The binder covered a patch of helix and loop, with a hydrophobic centre and acidic edges, on a tetratricopeptide repeat protein from Actinomycetota (the sequence may be a single domain).

Target: MYEWYTRGLELLRSGSASAALQLLIRAADAEPGSHSIREALGRAQFGARLFGEAAESFRGIVEEEPAEDYARFGLGLALSRMGDLEGAVEHLALAAAMRPDNQDYTRALRHARATLESRRRPTPDAEERDEGQ

Starting design, an 82-residue minibinder: MESAEEILIRINSSLMRRFLRLLNSNPSPISDSSLEAFLKLFRRIAKTVNKIFGNSPEVDEIDDKFEDKAKREYREYKKRLR

Predicted complex (target, then binder):
């Protein structure tokens, strides 16, 4: 069980998210209450582009420990990839508030805010008429 | 539908639980500087919640209550050390 977790983390570090996922599912089944394993599972799901599953893994941690900054950061990233930019900004802002010196958190927040703002601002020089409509 | 107040209470209750667990450790790693770091953290989270949801006197009052509780618990801990 600890071997599956340790090997899963090594595979994540080497960029083999799909292989890590297989081991981390088994580790999570063996210790369903472990936030460390659930976090690693969420990371593997995110790397495998399973963003819905990643969001649920990180949300589970956040619901049990609302001040877990990394899980909240992971949740925000997963929500961003799912197109829920308002949810992403909320969670990323709270993670950055918990760790203001973490450059990954503040960078992710900045990017999510910029993306959300660009979707809310139509281009003024779009092809359609500016005057009639 | 989680309100600004509900979010702040959930996060700060989790932080308070962590603070009290550390404070009641034997020996406790909590000092004057550690207390100040926790108070700054409470304030920063309340400020962020106000930025997300708009300023609210209720959010500010919740933060004041958590800060006051942390200060009271630290004072009681220091009395026990005598």
């Amino acid at each position: 069980m600890y071997e599956w977790y340790t090997r899963g983390l090594e595979l994540l570090r080497s960029g083999s998210a799909s292989a890590a996922l297989q081991l981390l599912i088994r580790a999570a089944d063996a210790e369903p209450g472990s936030h460390s394993i659930r976090e690693a599972l969420g990371r593997a799901q995110f790397g495998a582009r399973l963003f819905g599953e990643a969001a649920e893994s990180f949300r589970g941690i956040v619901e049990e420990e609302p001040a877990e900054d990394y899980a909240r950061f992971g949740l925000g990233l997963a929500l961003s990839r799912m197109g829920d930019l308002e949810g992403a900004v909320e969670h990323l802002a709270l993670a950055a508030a918990m760790r203001p010196d973490n450059q990954d958190y503040t960078r992710a927040l900045r990017h999510a805010r910029a993306t959300l703002e660009s979707r809310r601002r139509p281009t003024p020089d779009a092809e359609e008429r500016d005057e009639g409509q | 539908m989680e309100s600004a107040e509900e979010i702040l209470i959930r996060i700060n209750s989790s932080l308070m639980r962590r603070f009290l667990r550390l404070l009641n450790s034997n020996p406790s790693p909590i000092s004057d500087s550690s207390l100040e770091a926790f108070l700054k953290l409470f304030r920063r989270i309340a400020k962020t919640v106000n930025k997300i949801f708009g300023n609210s006197p209720e959010v500010d009052e919740i933060d004041d209550k958590f800060e006051d509780k942390a200060k009271r618990e630290y004072r009681e801990y220091k009395k026990r050390l005598r």

On the target, a loop carrying Glu65, Pro66 and Ala67 lay beside a helix presenting Glu90, Ala93, Leu94, Ala97 and Met98. The binder laid its first two helices across both. Below, residues numbered above 60 are the target's and the rest are the binder's.

All structures and binding changes here came from computation, with nothing measured in the lab. Each variant was compared with the reference, the best design up to that point.

## Variant 1: R10N, R44K, I52L and F53V

In the starting binder, Arg10 rested on Pro66, and Arg44 hydrogen-bonded to the Ala97 backbone while touching Ala97 and Pro100. Ile52 lay against Glu90 and Leu94, and Phe53 grazed Glu90. The predicted effect of the four edits was negative. Asn10 kept Pro66 and Leu52 added Ala93, but Val53 lost contact and Lys44 gave up both the hydrogen bond and Pro100. Those losses may have mattered, though no single edit could be blamed.

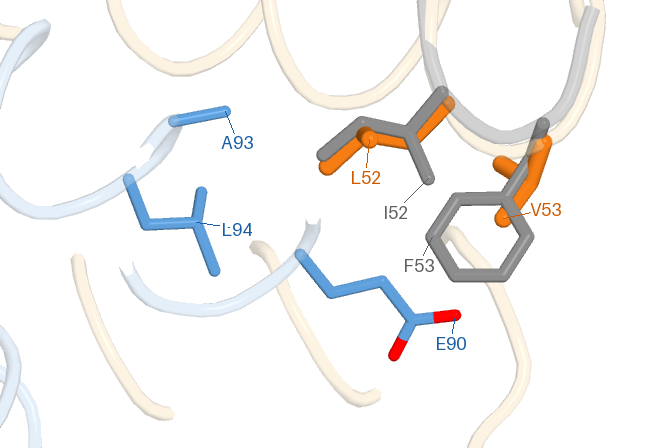
I52L and F53V near target Glu90, Ala93 and Leu94, with old side chains in gray, new ones in orange and target residues in blue. The close-ups each come from a single predicted structure, whose polar contacts are dashed; only those that persist from model to model count as bonds in the text.

## Variant 2: I52L

Here only Ile52, the second-helix residue against Glu90 and Leu94, was changed. The edit was expected to help, and it was carried forward. Leu52 kept both partners and also reached Ala93. Leucine branches farther from the backbone than isoleucine, which probably fitted this surface better, and it also favors helices.

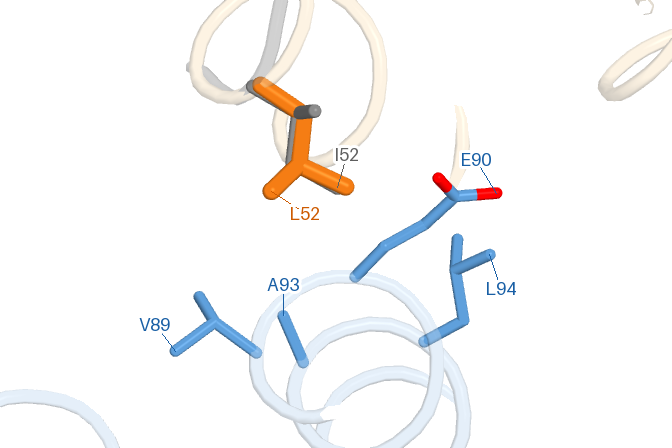
I52L beside target Val89, Glu90, Ala93 and Leu94.

## Variant 3: R10N, R18H, R44A and F53H

In the new reference, Arg10 hydrogen-bonded to the Glu63 backbone and touched Pro66. Arg18 formed a salt bridge with Glu68, close to the like-charged Arg99. Arg44 held the Ala97 backbone and Pro100, and Phe53 leaned on Glu90. The predicted effect was strongly negative, and the binder could not be placed reliably. Removing three arginines plausibly cost too many polar anchors at once.

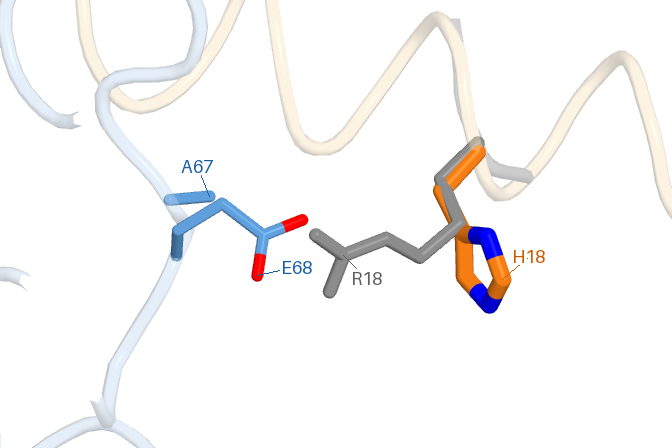
R18H near target Ala67 and Glu68, with the variant laid onto the earlier design's pose.

## Variant 4: I45F

Binder Ile45 only brushed Leu94, Ala97 and Met98. Replacing it with phenylalanine was expected to hurt badly, and no dependable binding arrangement emerged. Light contact need not mean spare room: the ring may have crowded the target or the binder's own core.

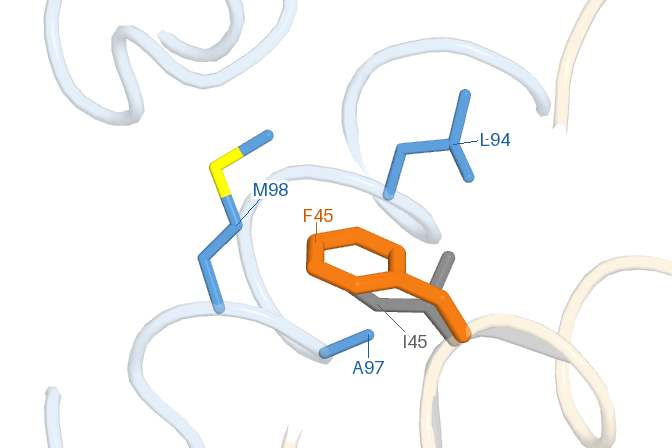
I45F facing target Leu94, Ala97 and Met98.

## Variant 5: S14G

Ser14, on the binder's first helix, skimmed the loop at Glu65, Pro66 and Ala67. With glycine there, the predicted effect was large and negative. Only a faint contact with Ala67 remained. Glycine removes the hydroxyl and tends to loosen helices, either of which could have unsettled the fit against the loop.

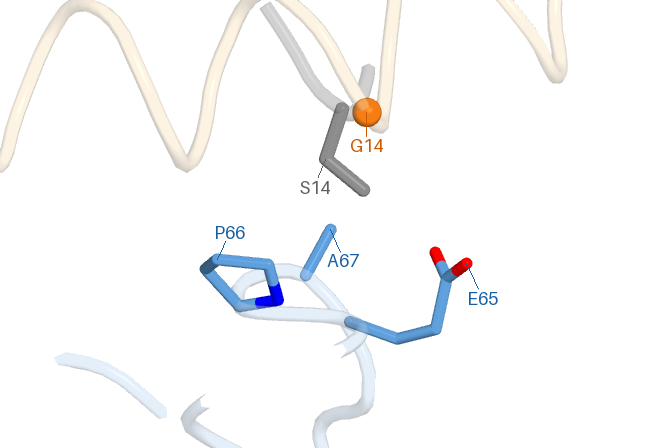
S14G beside target Glu65, Pro66 and Ala67.

## Variant 6: S14K

The same serine, lightly touching Glu65 through Ala67, became lysine. This was expected to hurt severely, and the binder's position became uncertain. Although a positive charge might seem suited to the nearby glutamates, the side chain was perhaps too long for the space.

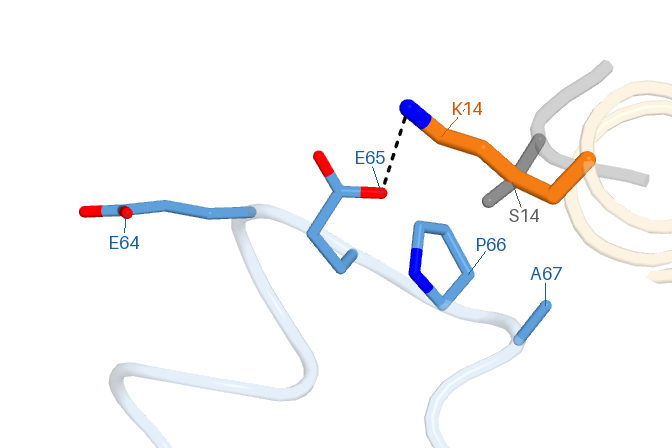
S14K near target Glu64, Glu65, Pro66 and Ala67.

## Variant 7: I30V

Ile30 sat in a binder loop and had no lasting contact with the target. The predicted effect of trimming it to valine was positive, and the edit joined I52L in the reference. Val30 did not engage the target either, so the contacts offered no explanation.

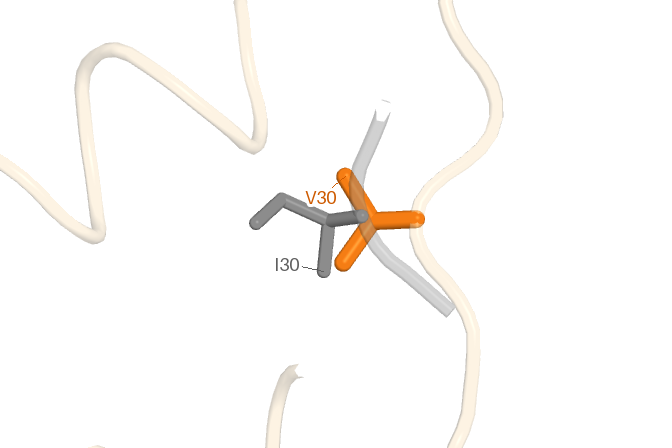
I30V, with no target residue close enough to be drawn.

## Variant 8: S14Y, R18A, R44V and L52F

Ser14 grazed Pro66 and Ala67, while Arg18 paired with Glu68, lay on Ala67 and hydrogen-bonded to its backbone. Arg44 held the Ala97 backbone and Pro100, and Leu52 covered Glu90, Ala93 and Leu94. Together the edits had a strongly negative predicted effect, leaving no trustworthy model of the complex. Added aromatic bulk, the loss of two arginines, or both could have been responsible.

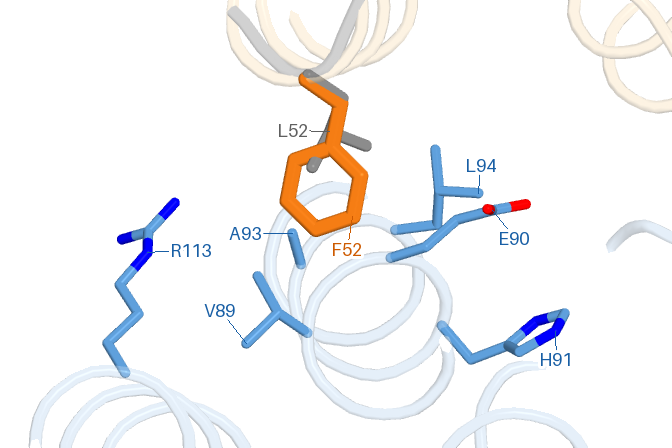
L52F near target Glu90, Ala93 and Leu94, with the variant laid onto the earlier design's pose.

## Variant 9: I7L, R10F, I45F and T48F

Ile7 brushed Glu90 and Leu94, and Arg10 engaged the Glu63 backbone and Pro66. Ile45 skimmed Leu94, Ala97 and Met98, and Thr48 sat on Ala93, Leu94 and Ala97. The set was expected to hurt greatly, and it yielded no reliable placement. I45F had done the same alone, so little could be learned about the other edits.

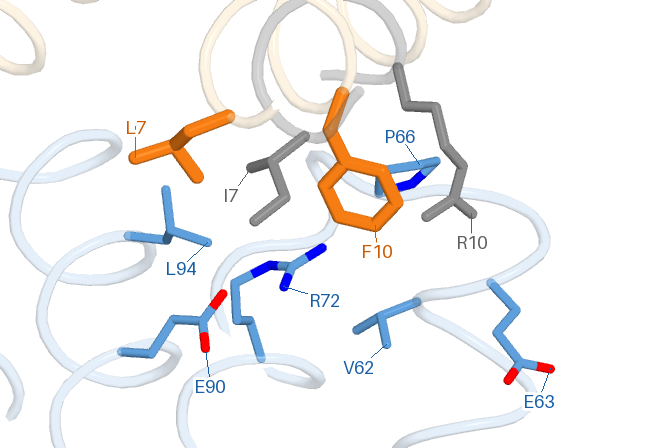
R10F and I7L near target Glu63, Pro66, Glu90 and Leu94.

## Variant 10: R18Q

Binder Arg18 made a salt bridge with Glu68 and both touched and hydrogen-bonded to Ala67. Glutamine in its place gave a sharply negative predicted effect. Gln18 merely grazed Ala67, although Ile45 settled onto Ala97 and Met98. The shorter, neutral side chain apparently gave up polar contacts that this reference depended on.

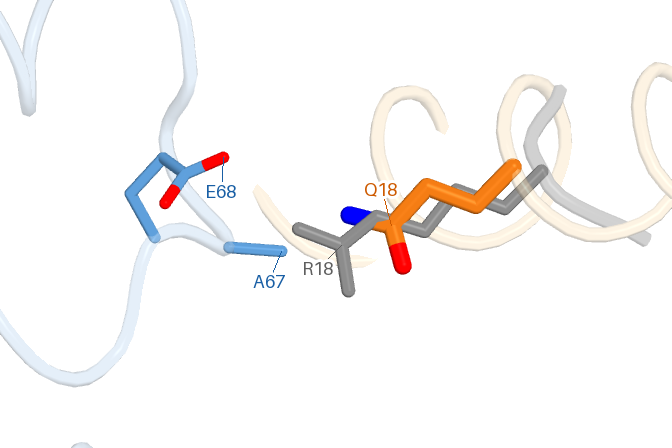
R18Q beside target Ala67 and Glu68.

## Variant 11: R44I

Arg44, which hydrogen-bonded to the Ala97 backbone and lay against Pro100, became isoleucine. The edit was expected to hurt considerably. Ile44 touched only Ala97, and binder Thr48 lost Leu94. Backbone carbonyls at the end of a helix often lack partners, and arginine probably supplied one with a reach and polarity that isoleucine lacks.

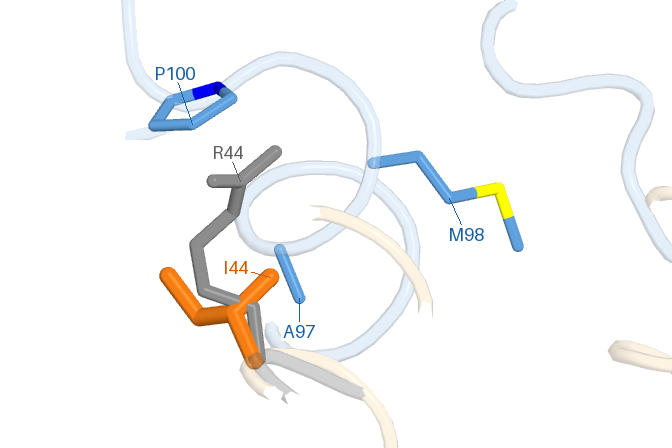
R44I near target Ala97, Met98 and Pro100.

## Variant 12: S14K

Lysine was tried again, now in the reference containing Val30, where Ser14 lightly touched Pro66 and Ala67. The predicted effect was once more strongly negative. This time Lys14 formed a salt bridge with Glu65, hydrogen-bonded to the Glu64 backbone and touched Pro66, while binder Phe53 lost Glu90. Making room for lysine may have shifted the binder, at a cost that the new contacts did not repay.

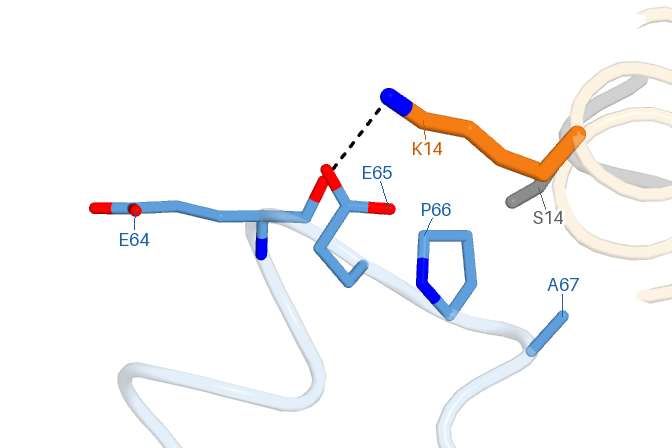
S14K beside target Glu64, Glu65, Pro66 and Ala67.

## Variant 13: S3R, R18Q, L20K and E58G

Binder Ser3, Leu20 and Glu58 made no consistent target contact, whereas Arg18 held Ala67 and Glu68. The combination was expected to help, and all four edits entered the reference. Arg3 formed a salt bridge with Glu90, and Arg44 gained contact with Ala97. Gln18 only brushed Ala67, and Lys20 and Gly58 stayed out of the interface. Since R18Q alone had been unfavorable, its companions presumably compensated. The new salt bridge was the most visible candidate, but this variant did not isolate it.

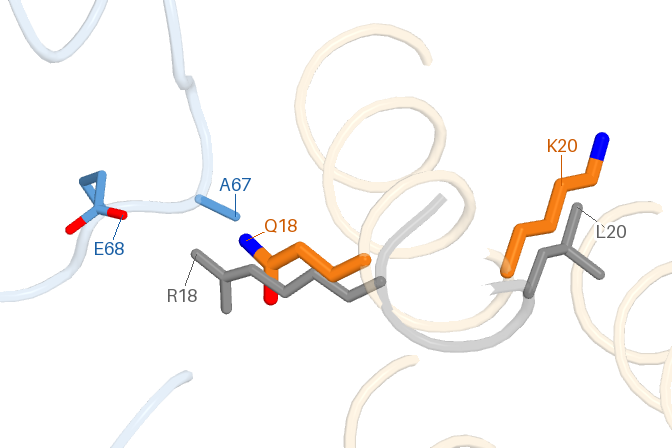
R18Q and L20K, with target Ala67 and Glu68.

## Variant 14: L41T

Leu41, on the binder's second helix, rested on Met98. The predicted effect of threonine there was about neutral, and the reference kept leucine. Thr41 only skimmed Ala97 and Met98, and Arg44 lost its packing against Ala97. Meanwhile Ser14 gained contact and a backbone hydrogen bond with Ala67, and Arg17 paired with Glu65. Gains at the loop may have balanced losses at the helix.

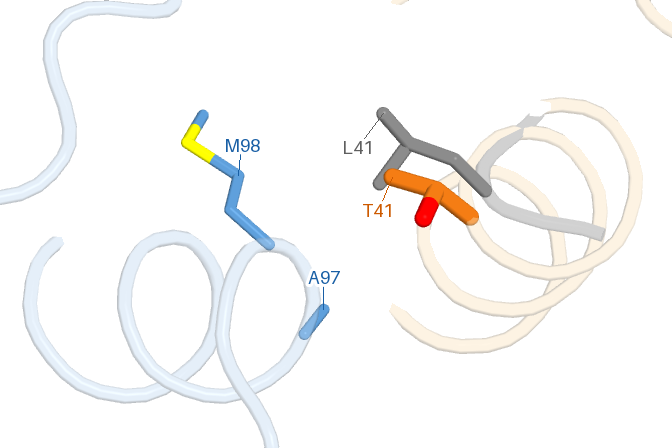
L41T near target Ala97 and Met98.

## Variant 15: R3E

This edit reversed the charge of Arg3, the binder's partner for Glu90. It was expected to hurt substantially. Glu3 made no stable contact, and Arg44 no longer lay against Ala97. The result supported a role for the salt bridge, though repulsion between glutamates could have added to the cost of losing it.

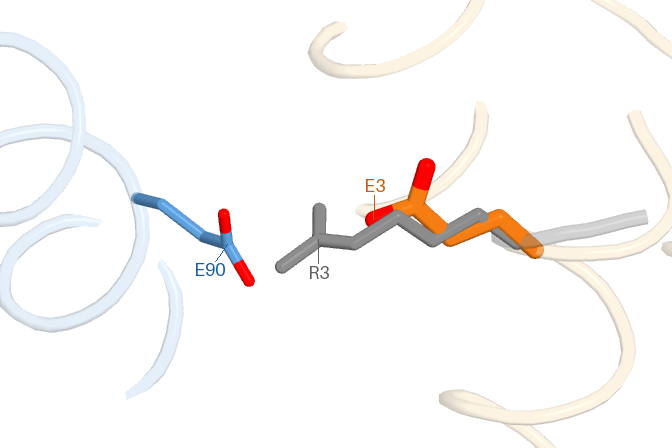
R3E near target Glu90.

## Variant 16: R10N, L15M, R44K and F53M

Arg10 engaged the Glu63 backbone and Pro66, and Leu15 touched Ala67. Arg44 held Ala97 and Pro100, and Phe53 lay against Glu90. The predicted effect was heavily negative, with no credible arrangement on the target. As in variant 1, R10N and R44K appeared together, which suggested that the arginines mattered without separating them from the other edits.

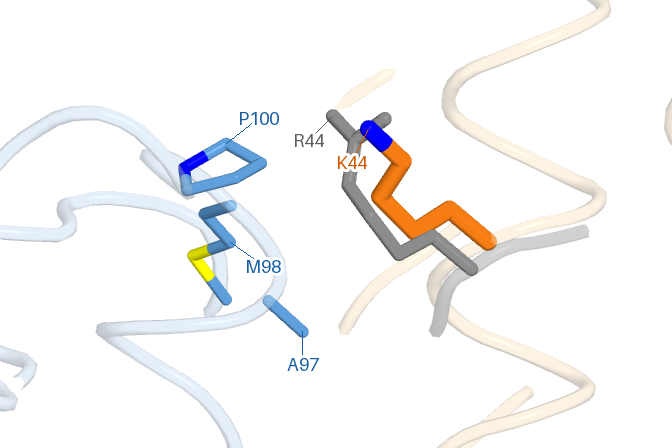
R44K near target Ala97, Met98 and Pro100.

## Variant 17: I11L, S14N, L41M and V49I

Ile11 spanned Pro66, Leu94 and Met98, while Ser14 hydrogen-bonded to Glu65 and touched Pro66. Leu41 rested on Met98, and Val49 grazed Leu94. These chemically mild edits were expected to hurt by a wide margin. Asn14 kept the hydrogen bond and spread over Glu65 through Ala67, Met41 kept Met98, and Ile49 pressed on Leu94. However, Leu11 retained only Leu94, Thr48 lost Leu94 and Ala97, and Arg44 lost its packing on Ala97. The combined shape changes probably disturbed the hydrophobic centre.

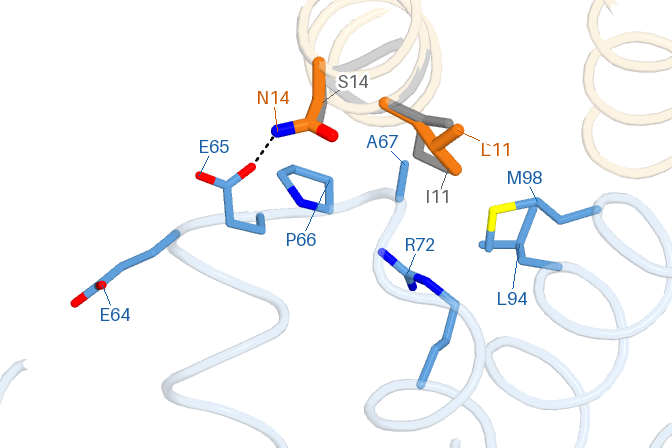
I11L and S14N near target Glu65, Pro66, Ala67, Leu94 and Met98.

## The overall best design

Variant 13 was the best design, carrying S3R, R18Q, L20K, I30V, I52L and E58G. Its interface was modelled with confidence, and its predicted binding was far better than that of the starting design.

Final sequence: MERAEEILIRINSSLMRQFKRLLNSNPSPVSDSSLEAFLKLFRRIAKTVNKLFGNSPGVDEIDDKFEDKAKREYREYKKRLR

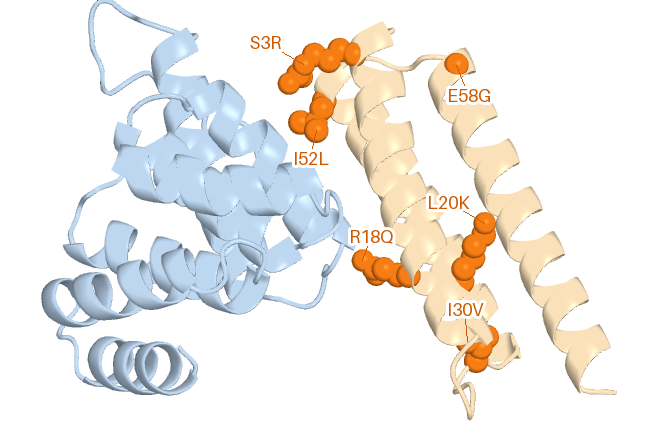
The whole final complex, with the target in pale blue, the binder in pale orange and side chains that differ from the start as orange spheres.

## What this target asks of a binder

The predictions favored closely fitted side chains of modest size over the target's hydrophobic centre. Binder Ile11 linked Pro66 to Leu94 and Met98, Thr48 covered Ala93, Leu94 and Ala97, and leucine suited position 52 better than isoleucine. Leu15 on Ala67, Leu41 on Met98 and Phe53 on Glu90 completed the packing. Of these, only position 41 was changed alone, and it tolerated threonine.

At the edges, the predictions favored long, positive side chains: Arg3 for Glu90, Arg44 for the Ala97 backbone and, on weaker evidence from combined edits, Arg10 for the Glu63 backbone. Arg18's hold on Ala67 and Glu68 proved dispensable only alongside other changes. Against the target's loop, the small, polar Ser14 fared better than every replacement tried.

The changes to avoid, as modelled, were phenylalanine at position 45, glycine or lysine at 14, glutamate at 3 and isoleucine at 44. Extra local contacts were no guarantee of better predicted binding when the fit slipped elsewhere.